# Mutating an antibody Fv against a helix-turn-helix type 11 domain-containing protein

The starting design was an antibody Fv that met its target, a helix-turn-helix type 11 domain-containing protein, with loops from both chains. All structures and binding outcomes here were computed, not measured.

Target: MEYIDNNNDYIEKIVKILKEHPEGLSINEIAKALKVHRHTVVKYIYQLIGLDLLCQRKIGPVKLCYLKRNDSKVPK

Starting design: VH: QVQLVQSGAEVKKPGASVKVSCKASGYTFTKSYMVWVRQAPGQGLEWMGDLLVKLGITFYSENFKGRVTMTRDTSTSTVYMELSSLRSEDTAVYYCARDYDGRSYLDHWGQGTLVTVSS VL: DIQMTQSPSSLSASVGDRVTITCQASQDIYSYLSWYQQKPGKAPKLLIYYADSLEDGVPSRFSGSGSGQDYTLTISSLQPEDFATYYCLQGWLIPWTFGQGTKLEIK

This is the structural model for those sequences.
């Protein structure tokens, strides 16, 4: 199988928007950008986390989503 | 041992297409993006795009808009880059390189594939 | 798009010299900066990742520094095998962009 034909555009859209926003986006920001309900974004965020492709980090009161990067890369 | 082995050199006429393969071994193929970079003779390096191997999702440079297609075959651990409507300025060495686990640097490179476009 | 301005474009030096090459980004890239060495007819080879981390197998005379927009590659004591072209790459934001390269030549 050379390419997964996925009729669920939301997984692809979430990955693409997060690639363009390495600073991270909140679930609300993703939902607004994709014009979808927050519940839908949450569902796909957890699927992507389960695939080891996405992570979340809490920054103050806000939880941001990122495409997964090396967690041990803390500058000195 | 990580290896990226590319297909051999190609000579093409303007307007044709080329498809370059990159076979990966020695690591978990689906834990990477595969990145394509080209280098015209005497010139620097140019990012063409990348492919998230696990899901087959692609990201392309606007400079190649509509002319580049990247695909993968997980059963053979191979990525392909196809460039269409070739022009003489597409003459370059084409590299595949690995971005493992989304680390955002290119730790292993293929040997390069020279594509020559001439009339 | 993030522009990477690499300086100098070329440099002549002698074996044993200390060499410094710089890259400046048009915006913060948060240390997502890597350095590559390329010899004629060969693929680039990773030297430094995340601005200052040395790739396994790369000699310790190579070092990287910098943050924000300004990054530096240093070779502390130049060896004959170090004559090559050097590139920086920002991996913070697509499109990924390379510096234009620095050709390091024997004096």

Residues are numbered sequentially along each chain. In CDR-H2, heavy-chain I57 and F59 lay along the target helix carrying E12, V15, K16 and K19, while heavy-chain D50 formed a salt bridge with K19. Heavy-chain L52, K54 and L55 covered target L51 and L53. The light chain reached target K19 through E23 with CDR-L3, and R69 and K73 with its other loops. Each mutant was compared with its parent, the best design up to that point.

## Heavy-chain L52M

Heavy-chain L52, which rested against target L53, was changed to M. The complex was predicted to form less readily than the parent's. The mutant had no reliable placement on the target; perhaps flexible methionine held this hydrophobic contact less firmly than branched leucine.

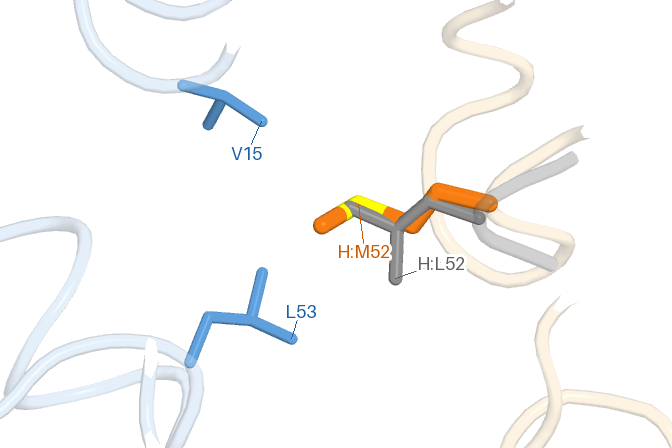
Heavy-chain L52M near target V15 and L53, with the old side chain gray, the new one orange and target residues blue. Throughout, dashed lines are the polar contacts of just the one model drawn; the text goes by what most predictions agree on, which may be fewer bonds.

## Heavy-chain L52T and K54L

Heavy-chain L52, beside target L53, became T, and heavy-chain K54, against target L51, became L. Under these mutations, the modelled interaction was strongly disfavoured. No dependable pose emerged. Small, polar threonine may have covered L53 poorly, though the two effects could not be separated.

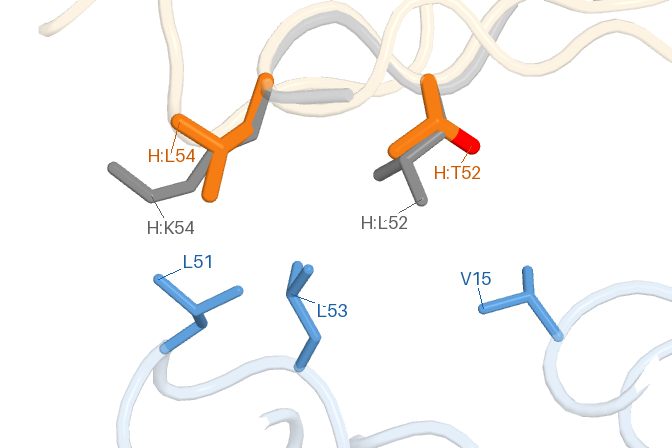
Heavy-chain L52T and K54L laid onto the parent's pose, with target V15, L51 and L53.

## Heavy-chain G56L and I57H

Heavy-chain G56, which had no lasting target contact, became L, and heavy-chain I57, lying on target E12, V15 and K16, became H. The predicted binding call was much weaker than the parent's. The placement was uncertain. Losing glycine could have strained the loop, or polar histidine could have suited V15 badly.

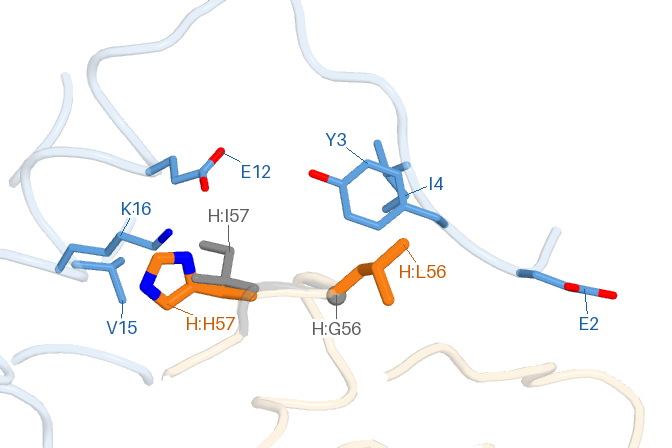
Heavy-chain G56L and I57H laid onto the parent's pose, near target E12, V15 and K16.

## Heavy-chain G56P and light-chain I94S

This mutant changed G to P at heavy-chain position 56, off the contact surface, and I to S at light-chain position 94, which leaned on target K19. Judged against the parent, it conferred greatly diminished predicted binding. It did not dock convincingly. Proline restricts the backbone and serine offers little to lysine's hydrocarbon stem, so either might have contributed.

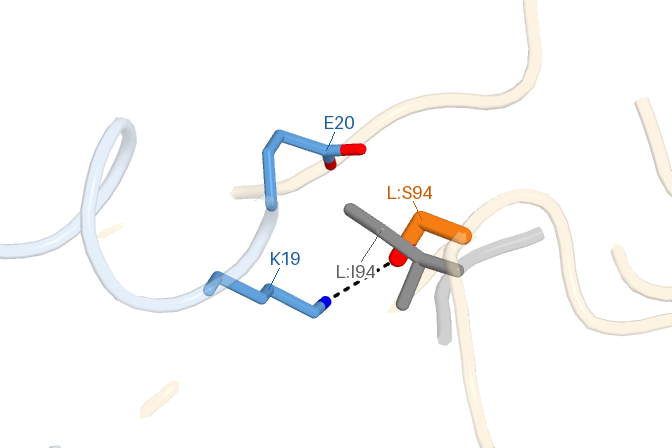
Light-chain I94S with target K19 and E20.

## Heavy-chain I57V and D101E, light-chain W92Y

Heavy-chain I57, on the target helix, became V. Heavy-chain D101, close to the similarly charged target D52, became E. Light-chain W92, which covered target P22 and E23 and made a backbone hydrogen bond to R69, became Y. The complex was expected to form far less readily. No trustworthy pose showed why, but two packing residues had shrunk while the negative charge remained.

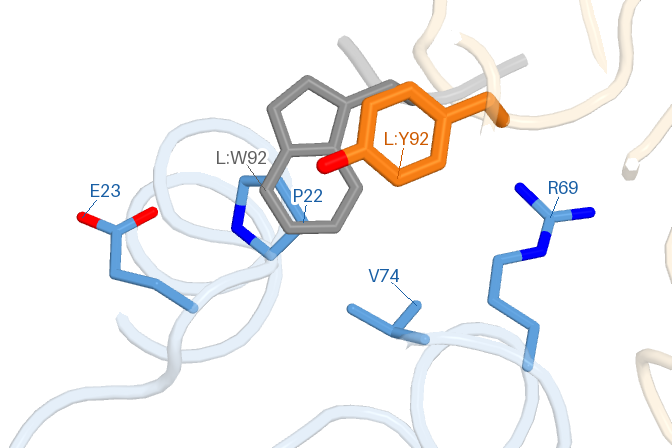
Light-chain W92Y with target P22, E23, R69 and V74.

## Heavy-chain S104D and light-chain I94W

Heavy-chain S104, which grazed target R69, became D, and light-chain I94, against target K19, became W. The interaction was predicted to be heavily disfavoured. The contacts could not be resolved. Tryptophan may have crowded K19, or the added acid may have disturbed CDR-H3.

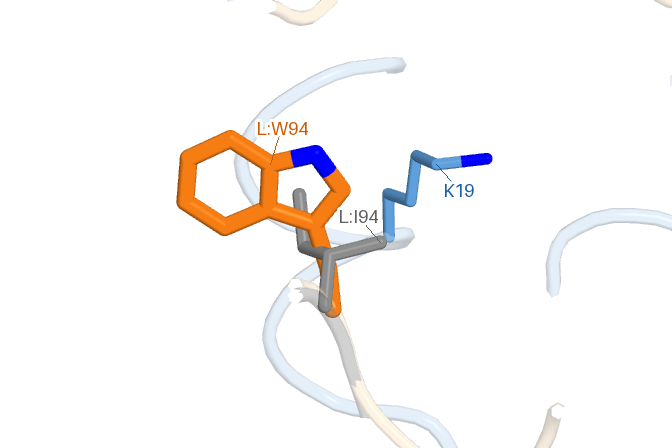
Light-chain I94W beside target K19.

## Light-chain I94A

The mutation I to A at light-chain position 94 again altered a neighbour of target K19, this time alone. The computed call was weaker binding than the parent's. Alanine only brushed K19, suggesting that isoleucine's reach along the lysine stem mattered.

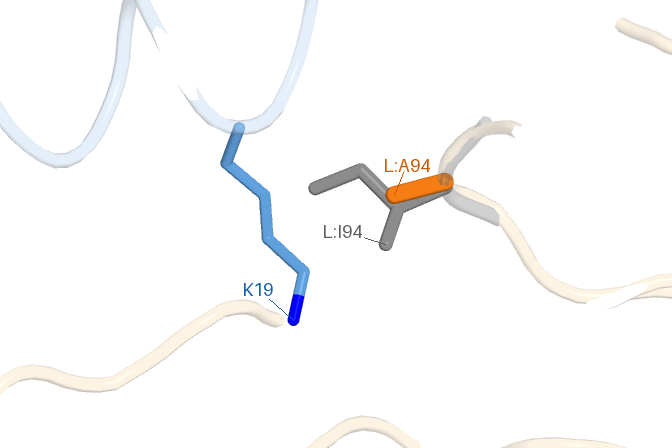
Light-chain I94A beside target K19.

## Light-chain Y32W

Light-chain Y32, which lay against target R69 and hydrogen-bonded to it, became W. Against the parent, this conferred essentially no change in predicted binding. Tryptophan contacted R69 and V74 but lost the hydrogen bond. Heavy-chain S104 and the light-chain G91 backbone gained bonds to R69, as did the light-chain Y50 backbone to target K73, possibly offsetting that loss. The parent was retained.

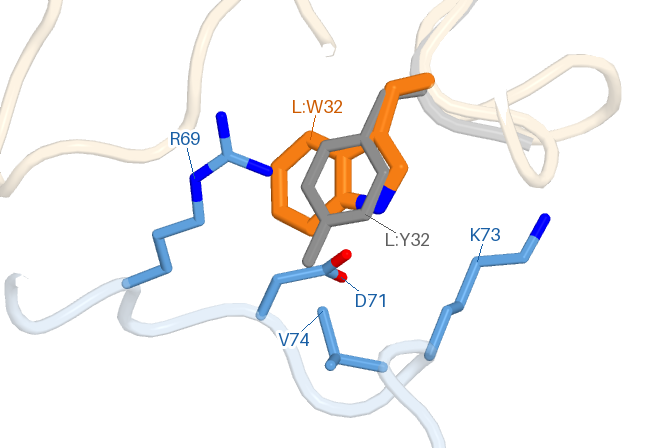
Light-chain Y32W with target R69, D71, K73 and V74.

## Heavy-chain I57L and light-chain G91T

Heavy-chain I57, on target E12, V15 and K16, became L, and light-chain G91, at the fringe of target R69, became T. The modelled complex formed much less readily. Its geometry was unreliable. Leucine's different branching may have fitted the helix poorly, but threonine could equally have been responsible.

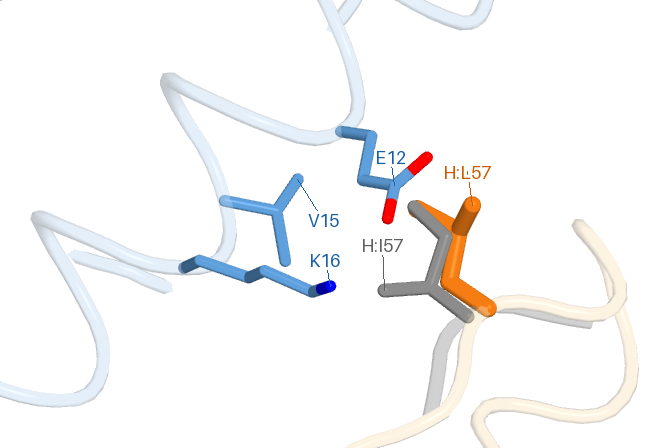
Heavy-chain I57L with target E12, V15 and K16.

## Heavy-chain F59L and light-chain W92F

Heavy-chain F59, over target K16 and K19, became L, and light-chain W92, over target P22 and E23, became F. Under this pair, the predicted interaction was sharply disfavoured. No clear pose formed. Both replacements were smaller, hinting that hydrophobicity without broad coverage was insufficient at one or both sites.

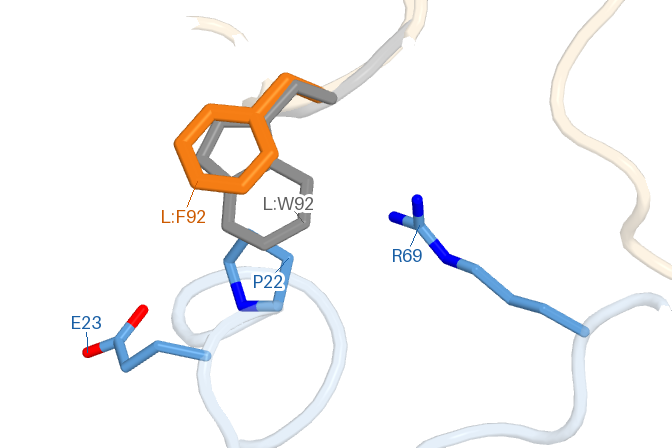
Light-chain W92F laid onto the parent's pose, with target P22, E23 and R69.

## Heavy-chain Y33F

Heavy-chain Y33, in only marginal contact with target K19 and L67, became F. The call was for far weaker predicted binding. The mutant could not be placed with confidence. Such slight contacts did not explain this; the missing hydroxyl may have supported the binder's loops or nearby polar groups.

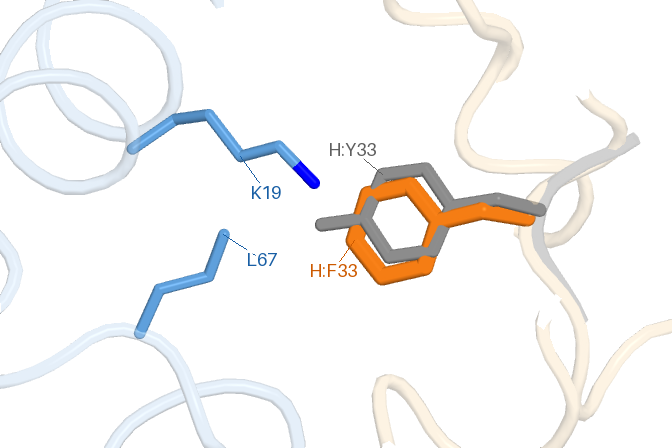
Heavy-chain Y33F with target K19 and L67.

## Heavy-chain Y33K and D101R, light-chain Y32F

Heavy-chain Y33, near target K19, became K; heavy-chain D101, near target D52, became R; and light-chain Y32, hydrogen-bonded to target R69, became F. Relative to the parent, these conferred severely diminished computed binding. The pose was unresolved. Arginine might have complemented D52, but it also added positive charge near target K68, and both tyrosine hydroxyls were gone.

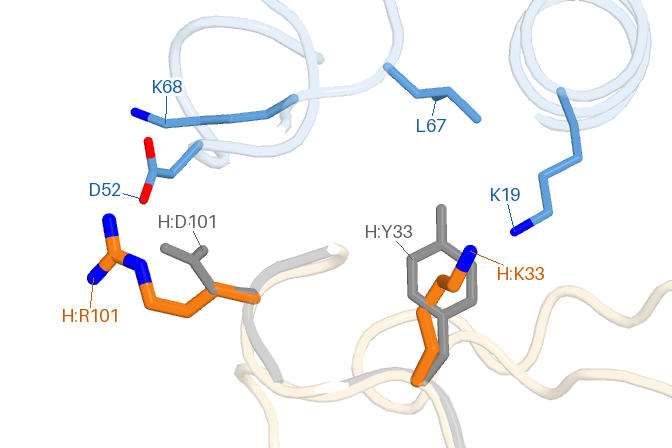
Heavy-chain Y33K and D101R laid onto the parent's pose, with target K19, D52, L67 and K68.

## Heavy-chain T58P and light-chain G91L

Heavy-chain T58, which skimmed target K16, became P, and light-chain G91, which skimmed target R69, became L. The complex was predicted to form more readily, and this mutant became the parent. P58 remained peripheral, while the L91 backbone hydrogen-bonded to R69. Light-chain Y32 gained contact with target V74, and light-chain W96 with target K19. Either mutation may have steadied its loop.

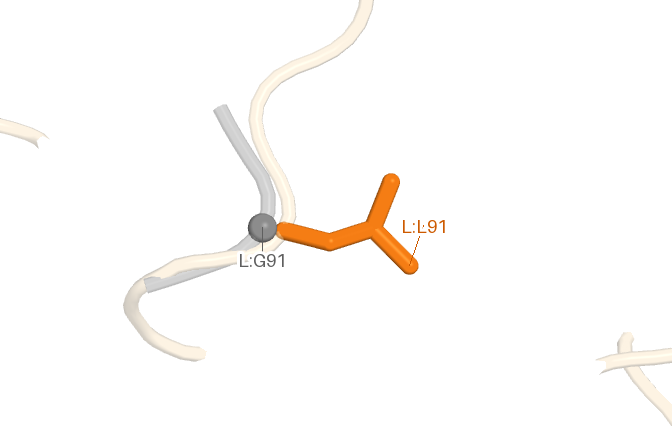
Light-chain G91L, with no target residue close enough to be drawn.

## Heavy-chain D50W and I57L, light-chain Y32Q

Heavy-chain D50, salt-bridged to target K19, became W; heavy-chain I57, on the same helix, became L; and light-chain Y32, against target R69 and V74, became Q. The modelled interaction was strongly disfavoured. No credible pose remained. Losing the charge partner of K19 was a plausible cause, though not an isolated one.

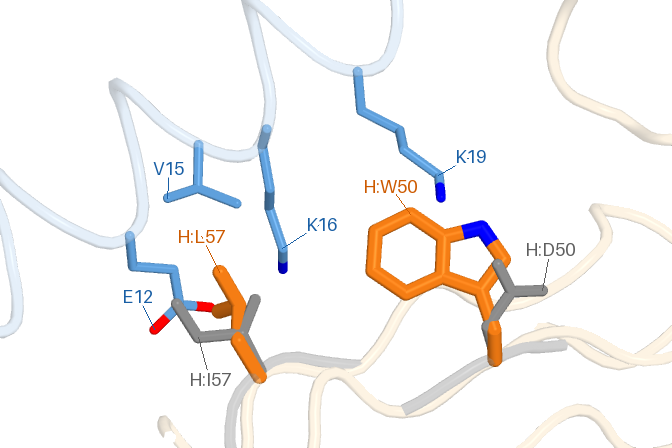
Heavy-chain D50W and I57L laid onto the parent's pose, with target E12, V15, K16 and K19.

## Heavy-chain K54L, light-chain S31D and L93N

Heavy-chain K54, now against target L51 and L53, became L. Light-chain S31, without a persistent contact, became D, and light-chain L93, on target E20 and P22, became N. The predicted call was improved binding, and all three were carried forward.

L54 kept contact with L53 and N93 with P22, while D31 found no stable partner. Target N70 gained a backbone-to-backbone hydrogen bond with heavy-chain G102 and another from its backbone to light-chain Y50, although light-chain Y32 left target V74. Leucine plausibly suited the hydrophobic patch, but no mutation could be credited alone. Its acceptance here pointed toward L52T as the earlier difficulty.

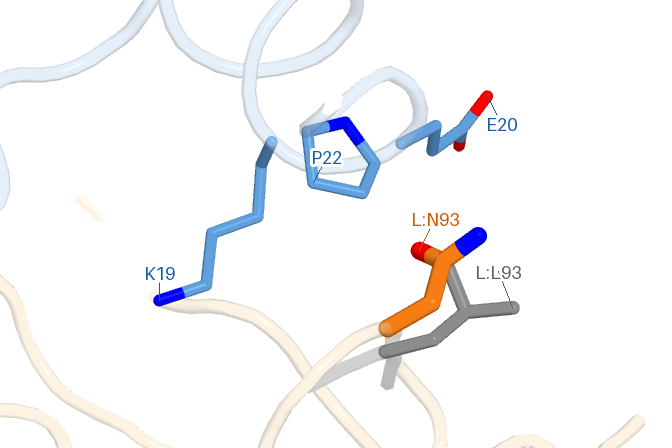
Light-chain L93N with target K19, E20 and P22.

## Heavy-chain D101I

The mutation D to I at heavy-chain position 101 replaced an acid that hydrogen-bonded to target N70 but sat near target D52. Judged against the parent, it conferred improved predicted binding and was kept.

I101 nestled against target L53 and K68, and the pose shifted. Heavy-chain K31 gained a salt bridge with D52, light-chain Y50 settled against N70, and light-chain W92 against target R69. Light-chain Y32 and Y50 lost contacts with target D71, and Y50 lost its bond to the N70 backbone. Replacing charge repulsion with hydrophobic packing probably outweighed these losses.

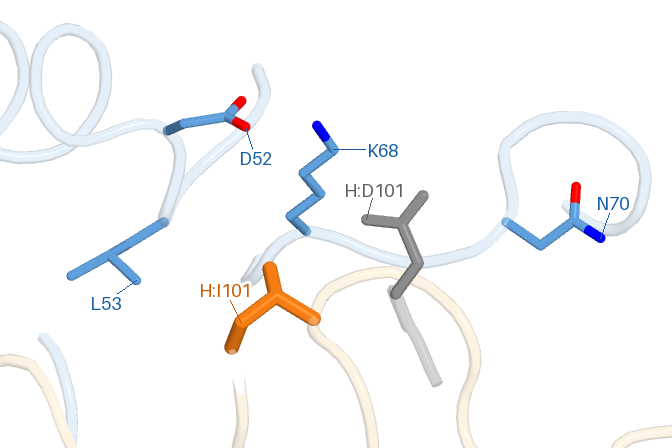
Heavy-chain D101I with target D52, L53, K68 and N70.

## Heavy-chain L55Y and G102F

Heavy-chain L55, on target L53, became Y, and heavy-chain G102, backbone-bonded to target N70, became F. The complex was expected to form far less readily, so the parent stayed. No firm placement was found. Either ring could have crowded the interface, and phenylalanine may have disrupted the close backbone approach.

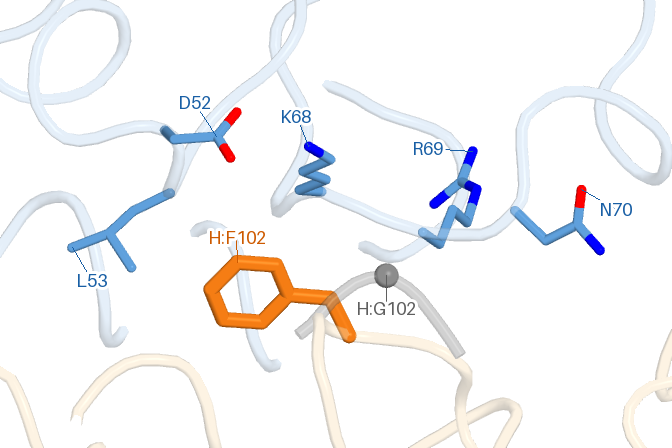
Heavy-chain G102F laid onto the parent's pose, with target D52, L53, K68, R69 and N70.

## The final design and what the target wanted

The best design carried heavy-chain K54L, T58P and D101I with light-chain S31D, G91L and L93N. Its predicted binding was far better than the start's, with a confidently modelled interface in which light-chain D31 now formed a salt bridge with target K73.

Final design: VH: QVQLVQSGAEVKKPGASVKVSCKASGYTFTKSYMVWVRQAPGQGLEWMGDLLVLLGIPFYSENFKGRVTMTRDTSTSTVYMELSSLRSEDTAVYYCARDYIGRSYLDHWGQGTLVTVSS VL: DIQMTQSPSSLSASVGDRVTITCQASQDIYDYLSWYQQKPGKAPKLLIYYADSLEDGVPSRFSGSGSGQDYTLTISSLQPEDFATYYCLQLWNIPWTFGQGTKLEIK

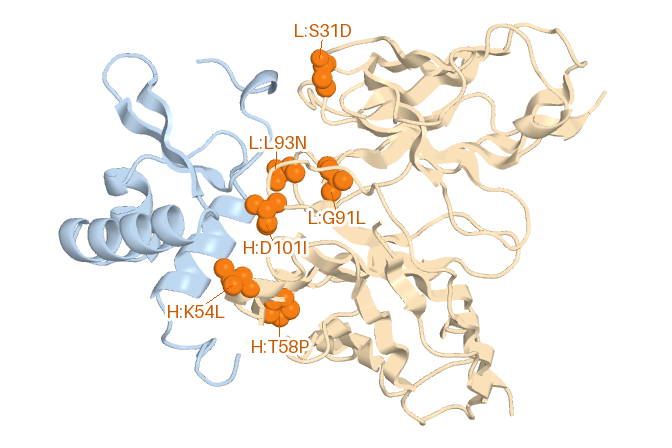
The final complex, with the target pale blue, the binder pale orange and the mutated side chains as orange spheres.

The predictions favoured aliphatic side chains around target L53: heavy-chain L52, L54, L55 and I101. Along the target helix, they favoured keeping heavy-chain I57 and F59, with K19 paired to heavy-chain D50 and flanked by light-chain I94 and W96. Aromatics at light-chain 32, 50 and 92 covered target P22, E23, R69, N70 and K73. Heavy-chain G102 met the N70 backbone, while heavy-chain K31 and light-chain D31 supplied complementary charges.

The clearest things to avoid were aspartate at heavy-chain 101, methionine at heavy-chain 52, alanine at light-chain 94 and removal of the heavy-chain Y33 hydroxyl. Replacing heavy-chain G56 or I57, or shrinking light-chain W92, also accompanied large predicted losses, but always alongside other mutations.